The binder lays a sheet of strands across a mixed surface of cerato-platanin from Teratosphaeria. Much of this surface is loop, bordered by short stretches of strand and helix, and it presents charged side chains among exposed aromatic rings.

Target sequence: MKTSIATTLLAAASYAAATRVSYDTVYSDKSLSLTRTPCSYGSNGLMTKYGWKNVGEIPTKYVGGSSDVAAWNSDKCGQCYQVDYNGKTIHMLAIDYAGNGLNIAKGGLDELTNGNAYYIGVIDATVTKVDLGSCLTGSSKREATFKA

Starting binder, the first parent sequence: MKFDKDGPFSTIRVYLKNEKGDNYRQEIEAEPKDGDIIYVRIKKIPGKEKPTYELMIKLEKKETGEFYMEIYNNITYEEAIEKIKKAFEEIKKK

Here is the predicted structure of the unmutated complex.
């Protein structure tokens, strides 16, 4: 007779805490060079890994800074964040440092706030790290705009 | 920081960005005549009682392409200015 042991697999809970999310219009500037960020060169740099030179070449909707990107060539360069606020969801790809949570393209905060980013300035949101693919958009369309 | 055409820099660019709310940014890009590039960014971070500042200083070494970068947060504006002055003094000594 086999001894039946009920094995409960406890999955590690993905713990999403409230995080400050603010905006900066610099992340809406498609000409912003990645050389002005910690995520330019080096083994983790986005110019090195993907050949992106500026924000406009990145096949993503929103970019920004994260407090996880704390040094040049951080292993959190290119981390995709899911941001949830009042039943709305966006994704932000980290290219830069931010001092306290996330600092994102204005369009992203506008999407979360029904166009009120300017008046609100900062929100407390649920932020979850997700795979890079969640930030990237359709490759054939972005490939055409990505070529320099 | 004031441009001196006879000094060690060929170019100094200063960018100021003030927006309603928390978004204040000051950027300085200086190109030494010997080829190393300094990029400095100061962001104002709102606080409960008073603002603090975030400072990023990047030096790109022309010879190797290597980046040296220091990031400071939770500092005063005066502390940020002192750190910038020290970085520029180090460039002048080269």
């Amino acid at each position: 007779m086999k001894t039946s042991i009920a094995t409960t697999l406890l999955a590690a809970a993905s713990y999403a805490a409230a995080t400050r999310v603010s905006y900066d219009t610099v992340y809406s500037d498609k000409s912003l060079s990645l050389t002005r960020t910690p995520c330019s060169y080096g083994s983790n740099g986005l110019m090195t890994k993907y050949g992106w030179k500026n924000v406009g070449e990145i096949p993503t909707k929103y970019v920004g800074g994260s407090s996880d990107v704390a040094a040049w060539n951080s292993d959190k360069c290119g981390q995709c964040y899911q941001v949830d606020y009042n039943g709305k969801t966006i994704h932000m790809l980290a290219i830069d440092y931010a001092g306290n949570g996330l600092n994102i393209a204005k369009g992203g905060l506008d999407e979360l706030t029904n166009g009120n980013a300017y008046y609100i300035g900062v929100i407390d949101a649920t932020v979850t790290k997700v795979d890079l693919g969640s930030c990237l958009t359709g490759s054939s369309k972005r490939e055409a705009t990505f070529k320099a | 920081m004031k441009f001196d055409k006879d000094g060690p820099f060929s170019t100094i660019r200063v960018y100021l960005k003030n927006e309603k709310g928390d978004n204040y940014r000051q950027e300085i890009e200086a190109e030494p005549k010997d080829g190393d590039i300094i990029y400095v960014r100061i962001k104002k971070i709102p606080g409960k009682e008073k603002p603090t500042y975030e400072l990023m200083i990047k030096l790109e070494k022309k010879e190797t392409g290597e980046f040296y970068m220091e990031i400071y947060n939770n500092i005063t504006y005066e502390e940020a200015i002192e750190k910038i002055k020290k970085a520029f003094e180090e460039i002048k000594k080269k």

All structures and binding effects described here are predicted by computation, not measured in a laboratory.

## Trial 1: positions 20 and 39

Where lysine 20 to phenylalanine and tyrosine 39 to aspartate are made together, predicted affinity slips. In the parent sequence, these strand residues rest against the target's Tyr118 and Arg36, respectively. Aspartate could in principle pair with Arg36, but the variant has no reliable pose, and neither change can be singled out.

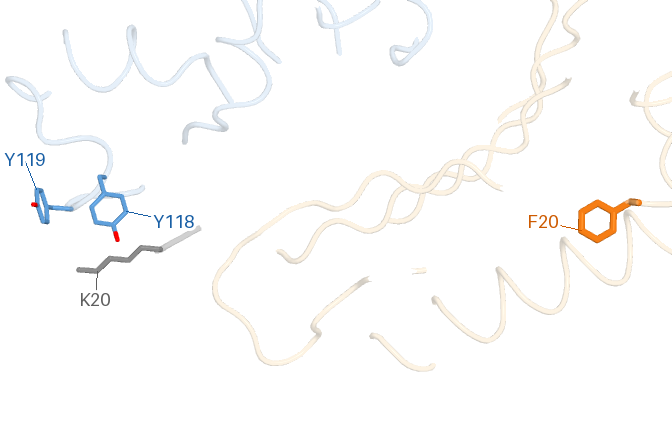
Lysine 20 to phenylalanine, overlaid on the parent pose near target Tyr118 and Tyr119, with the old side chain gray, the new one orange and target residues blue. Here and below, any dashes link polar atoms that lie close in one sampled model; the discussion ignores those that don't recur across predictions.

## Trial 2: positions 20, 41 and 45

Incorporating lysine 20 to arginine, arginine 41 to isoleucine and isoleucine 45 to valine is predicted to reduce affinity. No dependable pose emerges. The changes at 20 and 45 are conservative, so suspicion falls on the third strand, where isoleucine cannot replace Arg41's salt bridge to target Asp96.

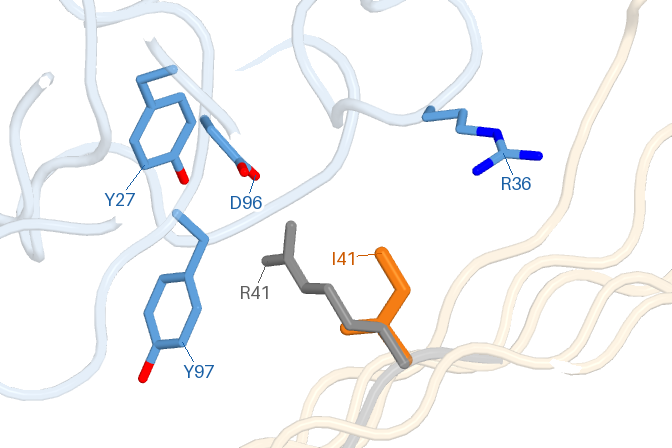
Arginine 41 to isoleucine, overlaid on the parent pose near target Tyr27, Arg36, Asp96 and Tyr97.

## Trial 3: position 45

For isoleucine 45 to glutamine, the takeaway is that predicted binding improves. This loop isoleucine has no steady contact, and glutamine only grazes target Gly99. However, the binder's Pro46 now meets target Ser22, and its Asn73 packs against target Tyr97. A polar residue may help the loop settle. The variant becomes the parent sequence.

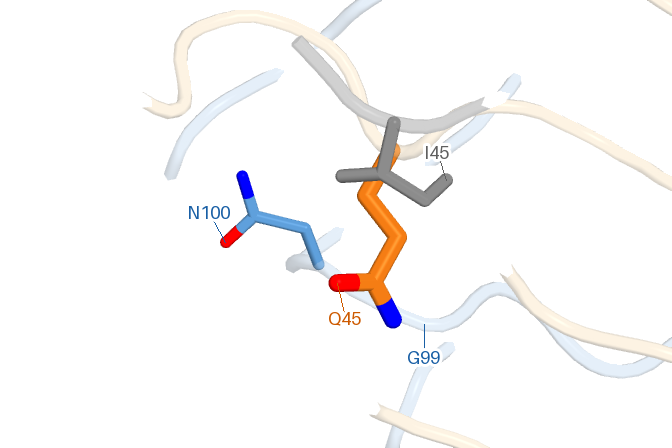
Isoleucine 45 to glutamine beside target Gly99 and Asn100.

## Trial 4: position 23

As for asparagine 23 to lysine, the binder is expected to bind far worse. This second-strand asparagine hydrogen-bonds to the backbone of target Tyr23 in the starting design, but has no steady partner in the parent sequence. The variant's placement is uncertain, and the contacts do not explain so large a loss.

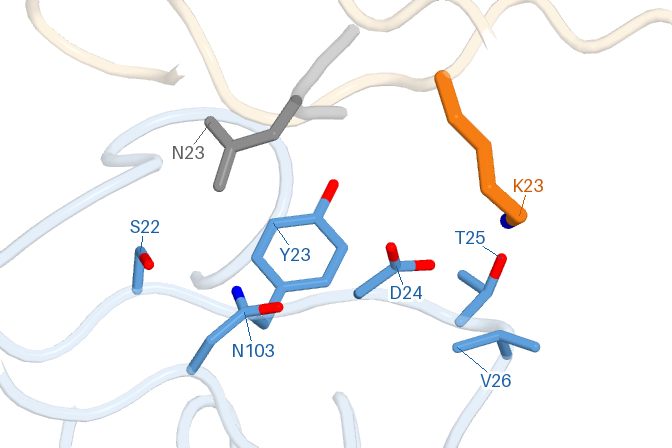
Asparagine 23 to lysine, overlaid on the parent pose near target Ser22 through Val26 and Asn103.

## Trial 5: position 25

If the binder is changed by arginine 25 to alanine, it is predicted to bind much less strongly. From the second strand, Arg25 forms a salt bridge with target Asp24 and lies against Val26. Alanine has neither the charge nor the reach, which probably explains why no convincing pose remains.

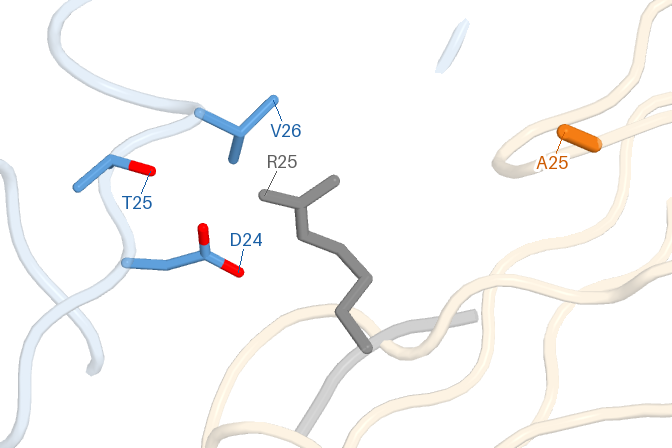
Arginine 25 to alanine, overlaid on the parent pose near target Asp24, Thr25 and Val26.

## Trial 6: positions 29 and 39

Where glutamate 29 to lysine accompanies tyrosine 39 to isoleucine, computed affinity falls steeply. Both original residues engage target Arg36, Glu29 by a salt bridge and Tyr39 by packing. The variant, which has no reliable pose, brings a like charge and removes a flat ring, and either could be responsible.

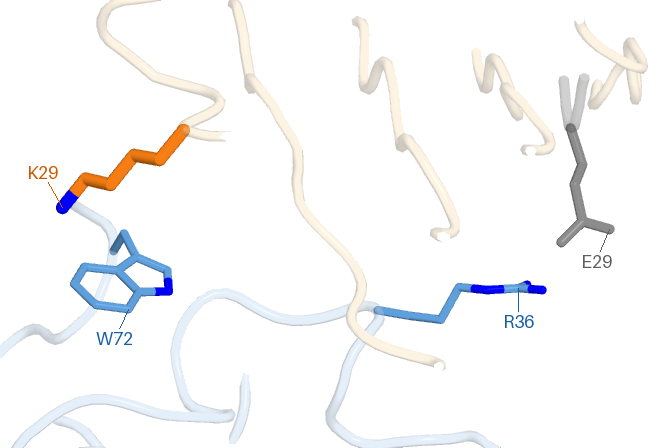
Glutamate 29 to lysine, overlaid on the parent pose near target Arg36 and Trp72.

## Trial 7: positions 22, 23 and 67

Incorporating aspartate 22 to glutamate, asparagine 23 to phenylalanine and phenylalanine 67 to leucine is expected to reduce affinity sharply. Of the original residues, only Phe67, on the fifth strand, has steady contacts, with target Tyr41 and Trp72. With the pose unresolved the cause is open, although position 23 has already proved sensitive.

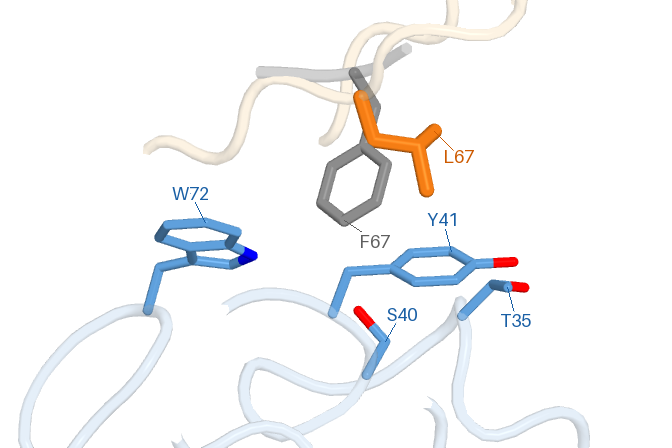
Phenylalanine 67 to leucine, overlaid on the parent pose near target Thr35, Ser40, Tyr41 and Trp72.

## Trial 8: positions 65 and 67

For glycine 65 to lysine with phenylalanine 67 to valine, the prediction is that binding improves. Valine keeps the packing on target Trp72 but gives up Tyr41, while position 65 makes no steady contact before or after. The binder's Asn73 also loses its packing on target Tyr97. Contacts do not account for the gain, though both new residues suit a strand better than glycine does. Both changes are carried forward.

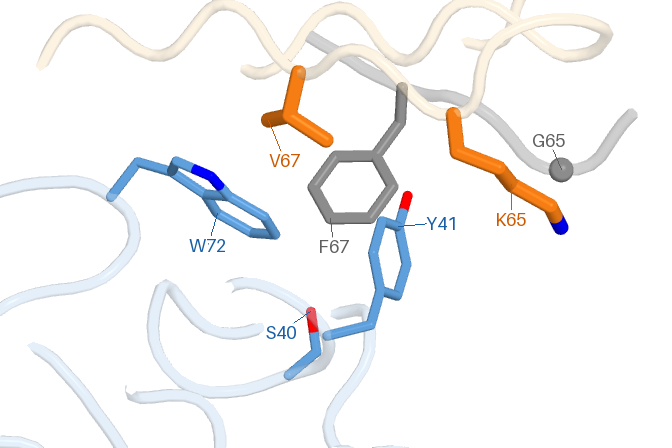
Phenylalanine 67 to valine and glycine 65 to lysine beside target Ser40, Tyr41 and Trp72.

## Trial 9: position 41

As for arginine 41 to glutamate, the binder ends up with far weaker predicted binding. The salt bridge to target Asp96 becomes impossible, and no trustworthy pose is found. Two carboxylates would repel here, so this single change supports a need for positive charge.

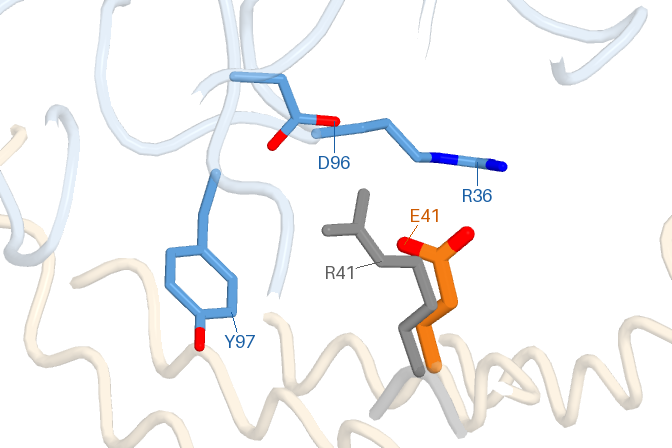
Arginine 41 to glutamate, overlaid on the parent pose near target Arg36, Asp96 and Tyr97.

## Trial 10: positions 15, 39 and 58

If the binder takes tyrosine 15 to lysine, tyrosine 39 to phenylalanine and lysine 58 to methionine, it is predicted to bind more strongly. Position 15 loses a faint contact with target Arg36, while Phe39 still packs there. On the fourth strand, Met58 trades lysine's hydrogen bond to the target's Thr35 backbone for packing on Arg36 and Thr37, plausibly helped by shedding a positive charge beside that arginine.

Elsewhere, the binder's Arg41 gains a hydrogen bond to the target's Tyr97 backbone, and its Met69 and Ile71 reach target Ala71 and Ala70, respectively. Its Glu27 loses a salt bridge to Arg36, and Glu54 leaves Tyr97. The three changes share the credit and enter the parent sequence.

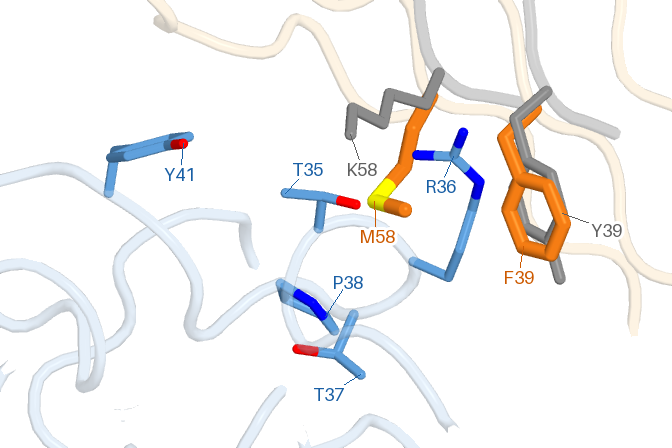
Lysine 58 to methionine and tyrosine 39 to phenylalanine beside target Thr35 through Pro38 and Tyr41.

## Trial 11: positions 13, 67 and 81

Where arginine 13 to glutamate, valine 67 to glycine and isoleucine 81 to glutamate are combined, modelled affinity drops. Positions 13 and 81 remain without steady contacts, and glycine scarcely reaches target Trp72, which valine covers. That lost packing may matter, as may a charge replacing isoleucine in the binder's helix.

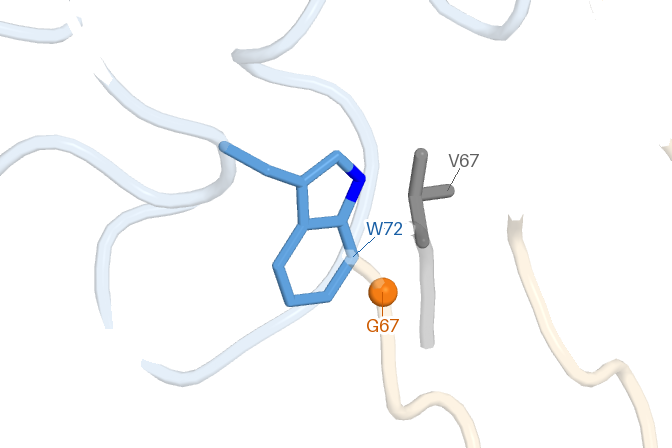
Valine 67 to glycine beside target Trp72.

## Trial 12: positions 29, 69 and 71

Incorporating glutamate 29 to arginine, methionine 69 to leucine and isoleucine 71 to arginine should, by prediction, reduce affinity. Leu69 preserves packing on target Pro38, Ala71 and Trp72. Arg71 keeps Ala70 and Tyr97, adding a hydrogen bond to the Ala70 backbone. The clearest loss is position 29's salt bridge to target Arg36, making charge reversal a plausible but unisolated cause.

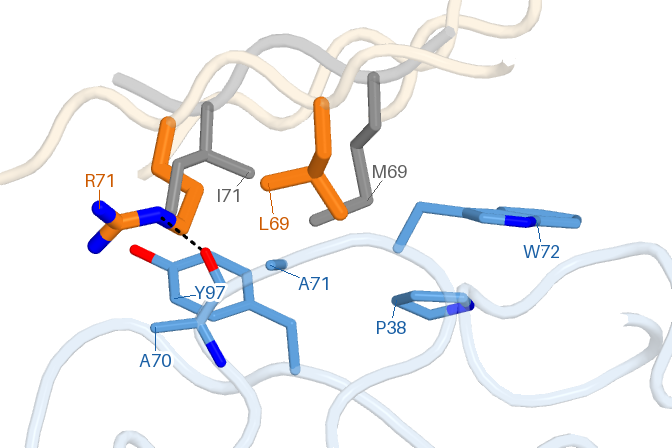
Methionine 69 to leucine and isoleucine 71 to arginine beside target Pro38, Ala70, Ala71, Trp72 and Tyr97.

## Trial 13: positions 60 and 71

With glutamate 60 to arginine and isoleucine 71 to leucine, predicted binding holds about steady. Leucine packs on target Ala70 and Tyr97 as isoleucine does. Where glutamate only brushes target Thr35, arginine hydrogen-bonds to its backbone and rests on Tyr41, and the binder's Glu27 regains Arg36. These extra contacts bring no clear benefit, and the parent sequence stays.

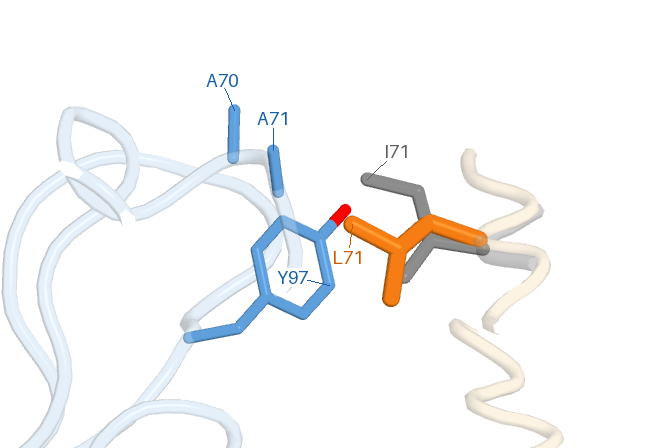
Isoleucine 71 to leucine beside target Ala70, Ala71 and Tyr97.

## Trial 14: positions 19, 25 and 43

As for glutamate 19 to glutamine, arginine 25 to histidine and lysine 43 to isoleucine, the binder is expected to bind worse. Gln19 still hydrogen-bonds to target Thr25, through its backbone. His25 offers Asp24 only a hydrogen bond and leaves Val26. Ile43 forfeits lysine's salt bridge to Asp24 and hydrogen bonds to Tyr27 and Asn103. Leaving Asp24 without its charged partners is the likely cost.

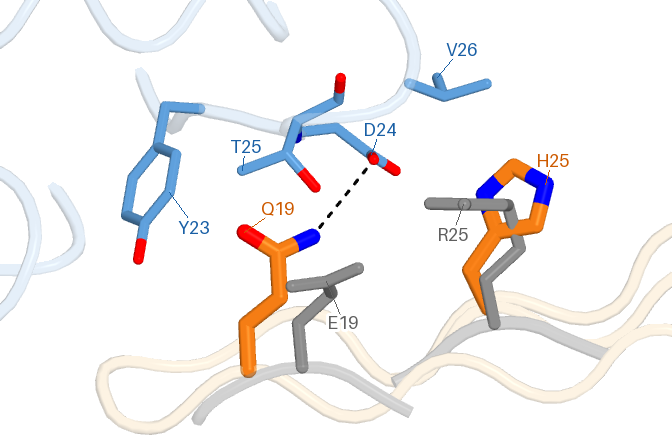
Glutamate 19 to glutamine and arginine 25 to histidine beside target Tyr23 through Val26.

## Trial 15: position 29

If the binder is changed by glutamate 29 to tyrosine, it is predicted to bind about as strongly. The ring packs against target Arg36, apparently compensating for the lost salt bridge. This position can therefore do without a negative charge. The parent sequence is retained.

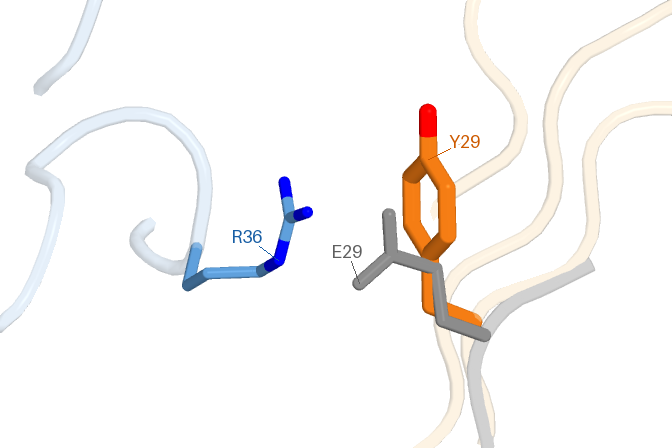
Glutamate 29 to tyrosine beside target Arg36.

## Trial 16: positions 25, 41 and 71

Where arginine 25 to valine, arginine 41 to glutamine and isoleucine 71 to methionine are made, predicted affinity plunges. Met71 keeps target Ala70 and Tyr97, but Val25 has no steady contact and Gln41 only skims Asp96 and Tyr97. The pose shifts, breaking contacts with target Tyr118 and Arg36 while making others. Losing both arginine salt bridges probably unseats the binder.

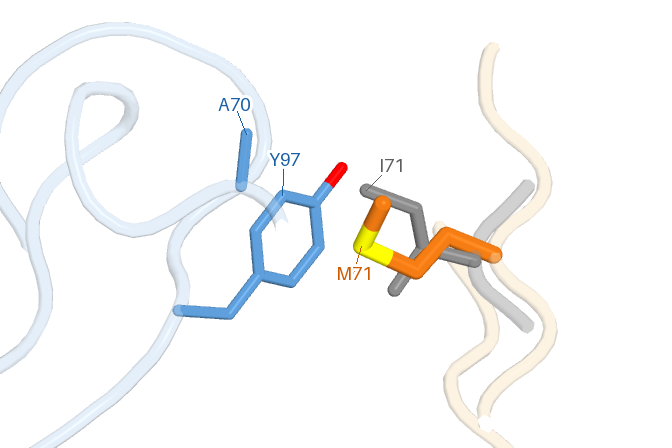
Isoleucine 71 to methionine beside target Ala70 and Tyr97.

## The resulting design

The best design comes from trial 10 and carries Lys15, Phe39, Gln45, Met58, Lys65 and Val67. Its predicted binding is far better than the starting binder's, and its interface is modelled with confidence.

Final sequence: MKFDKDGPFSTIRVKLKNEKGDNYRQEIEAEPKDGDIIFVRIKKQPGKEKPTYELMIMLEKKETKEVYMEIYNNITYEEAIEKIKKAFEEIKKK

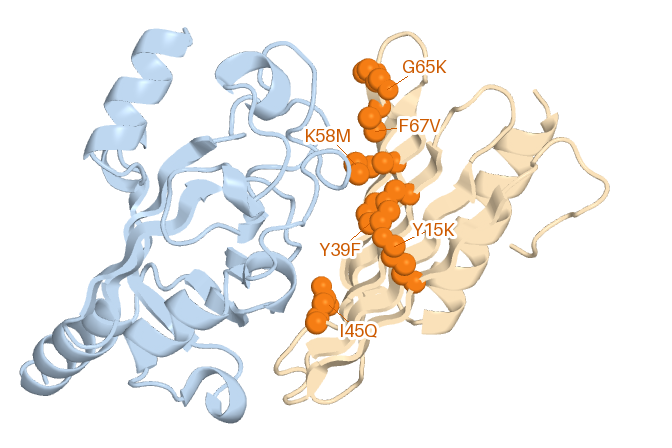
The whole final complex, with the target pale blue, the binder pale orange and side chains that differ from the start as orange spheres.

## What this target wants

The predictions favor positive side chains facing the target's aspartates: Arg25 for Asp24 and Arg41 for Asp96, each supported by a single change, and probably Lys43 for Asp24. Asparagine is favored at 23, where it hydrogen-bonds to target Tyr23 in the final model, and glutamine over isoleucine at 45.

Around target Arg36, they favor glutamate or tyrosine at 29 and, on the evidence of combined changes, an aromatic ring at 39 and methionine at 58. The binder's Met56, Val67, Met69 and Ile71 supply nonpolar cover for target Pro38, Ala70, Ala71, Trp72 and Tyr97, with leucine apparently tolerated at 71.

The predictions argue against removing either key arginine or placing lysine at 23. More tentatively, they disfavor positive charge at 29 and glycine at 67.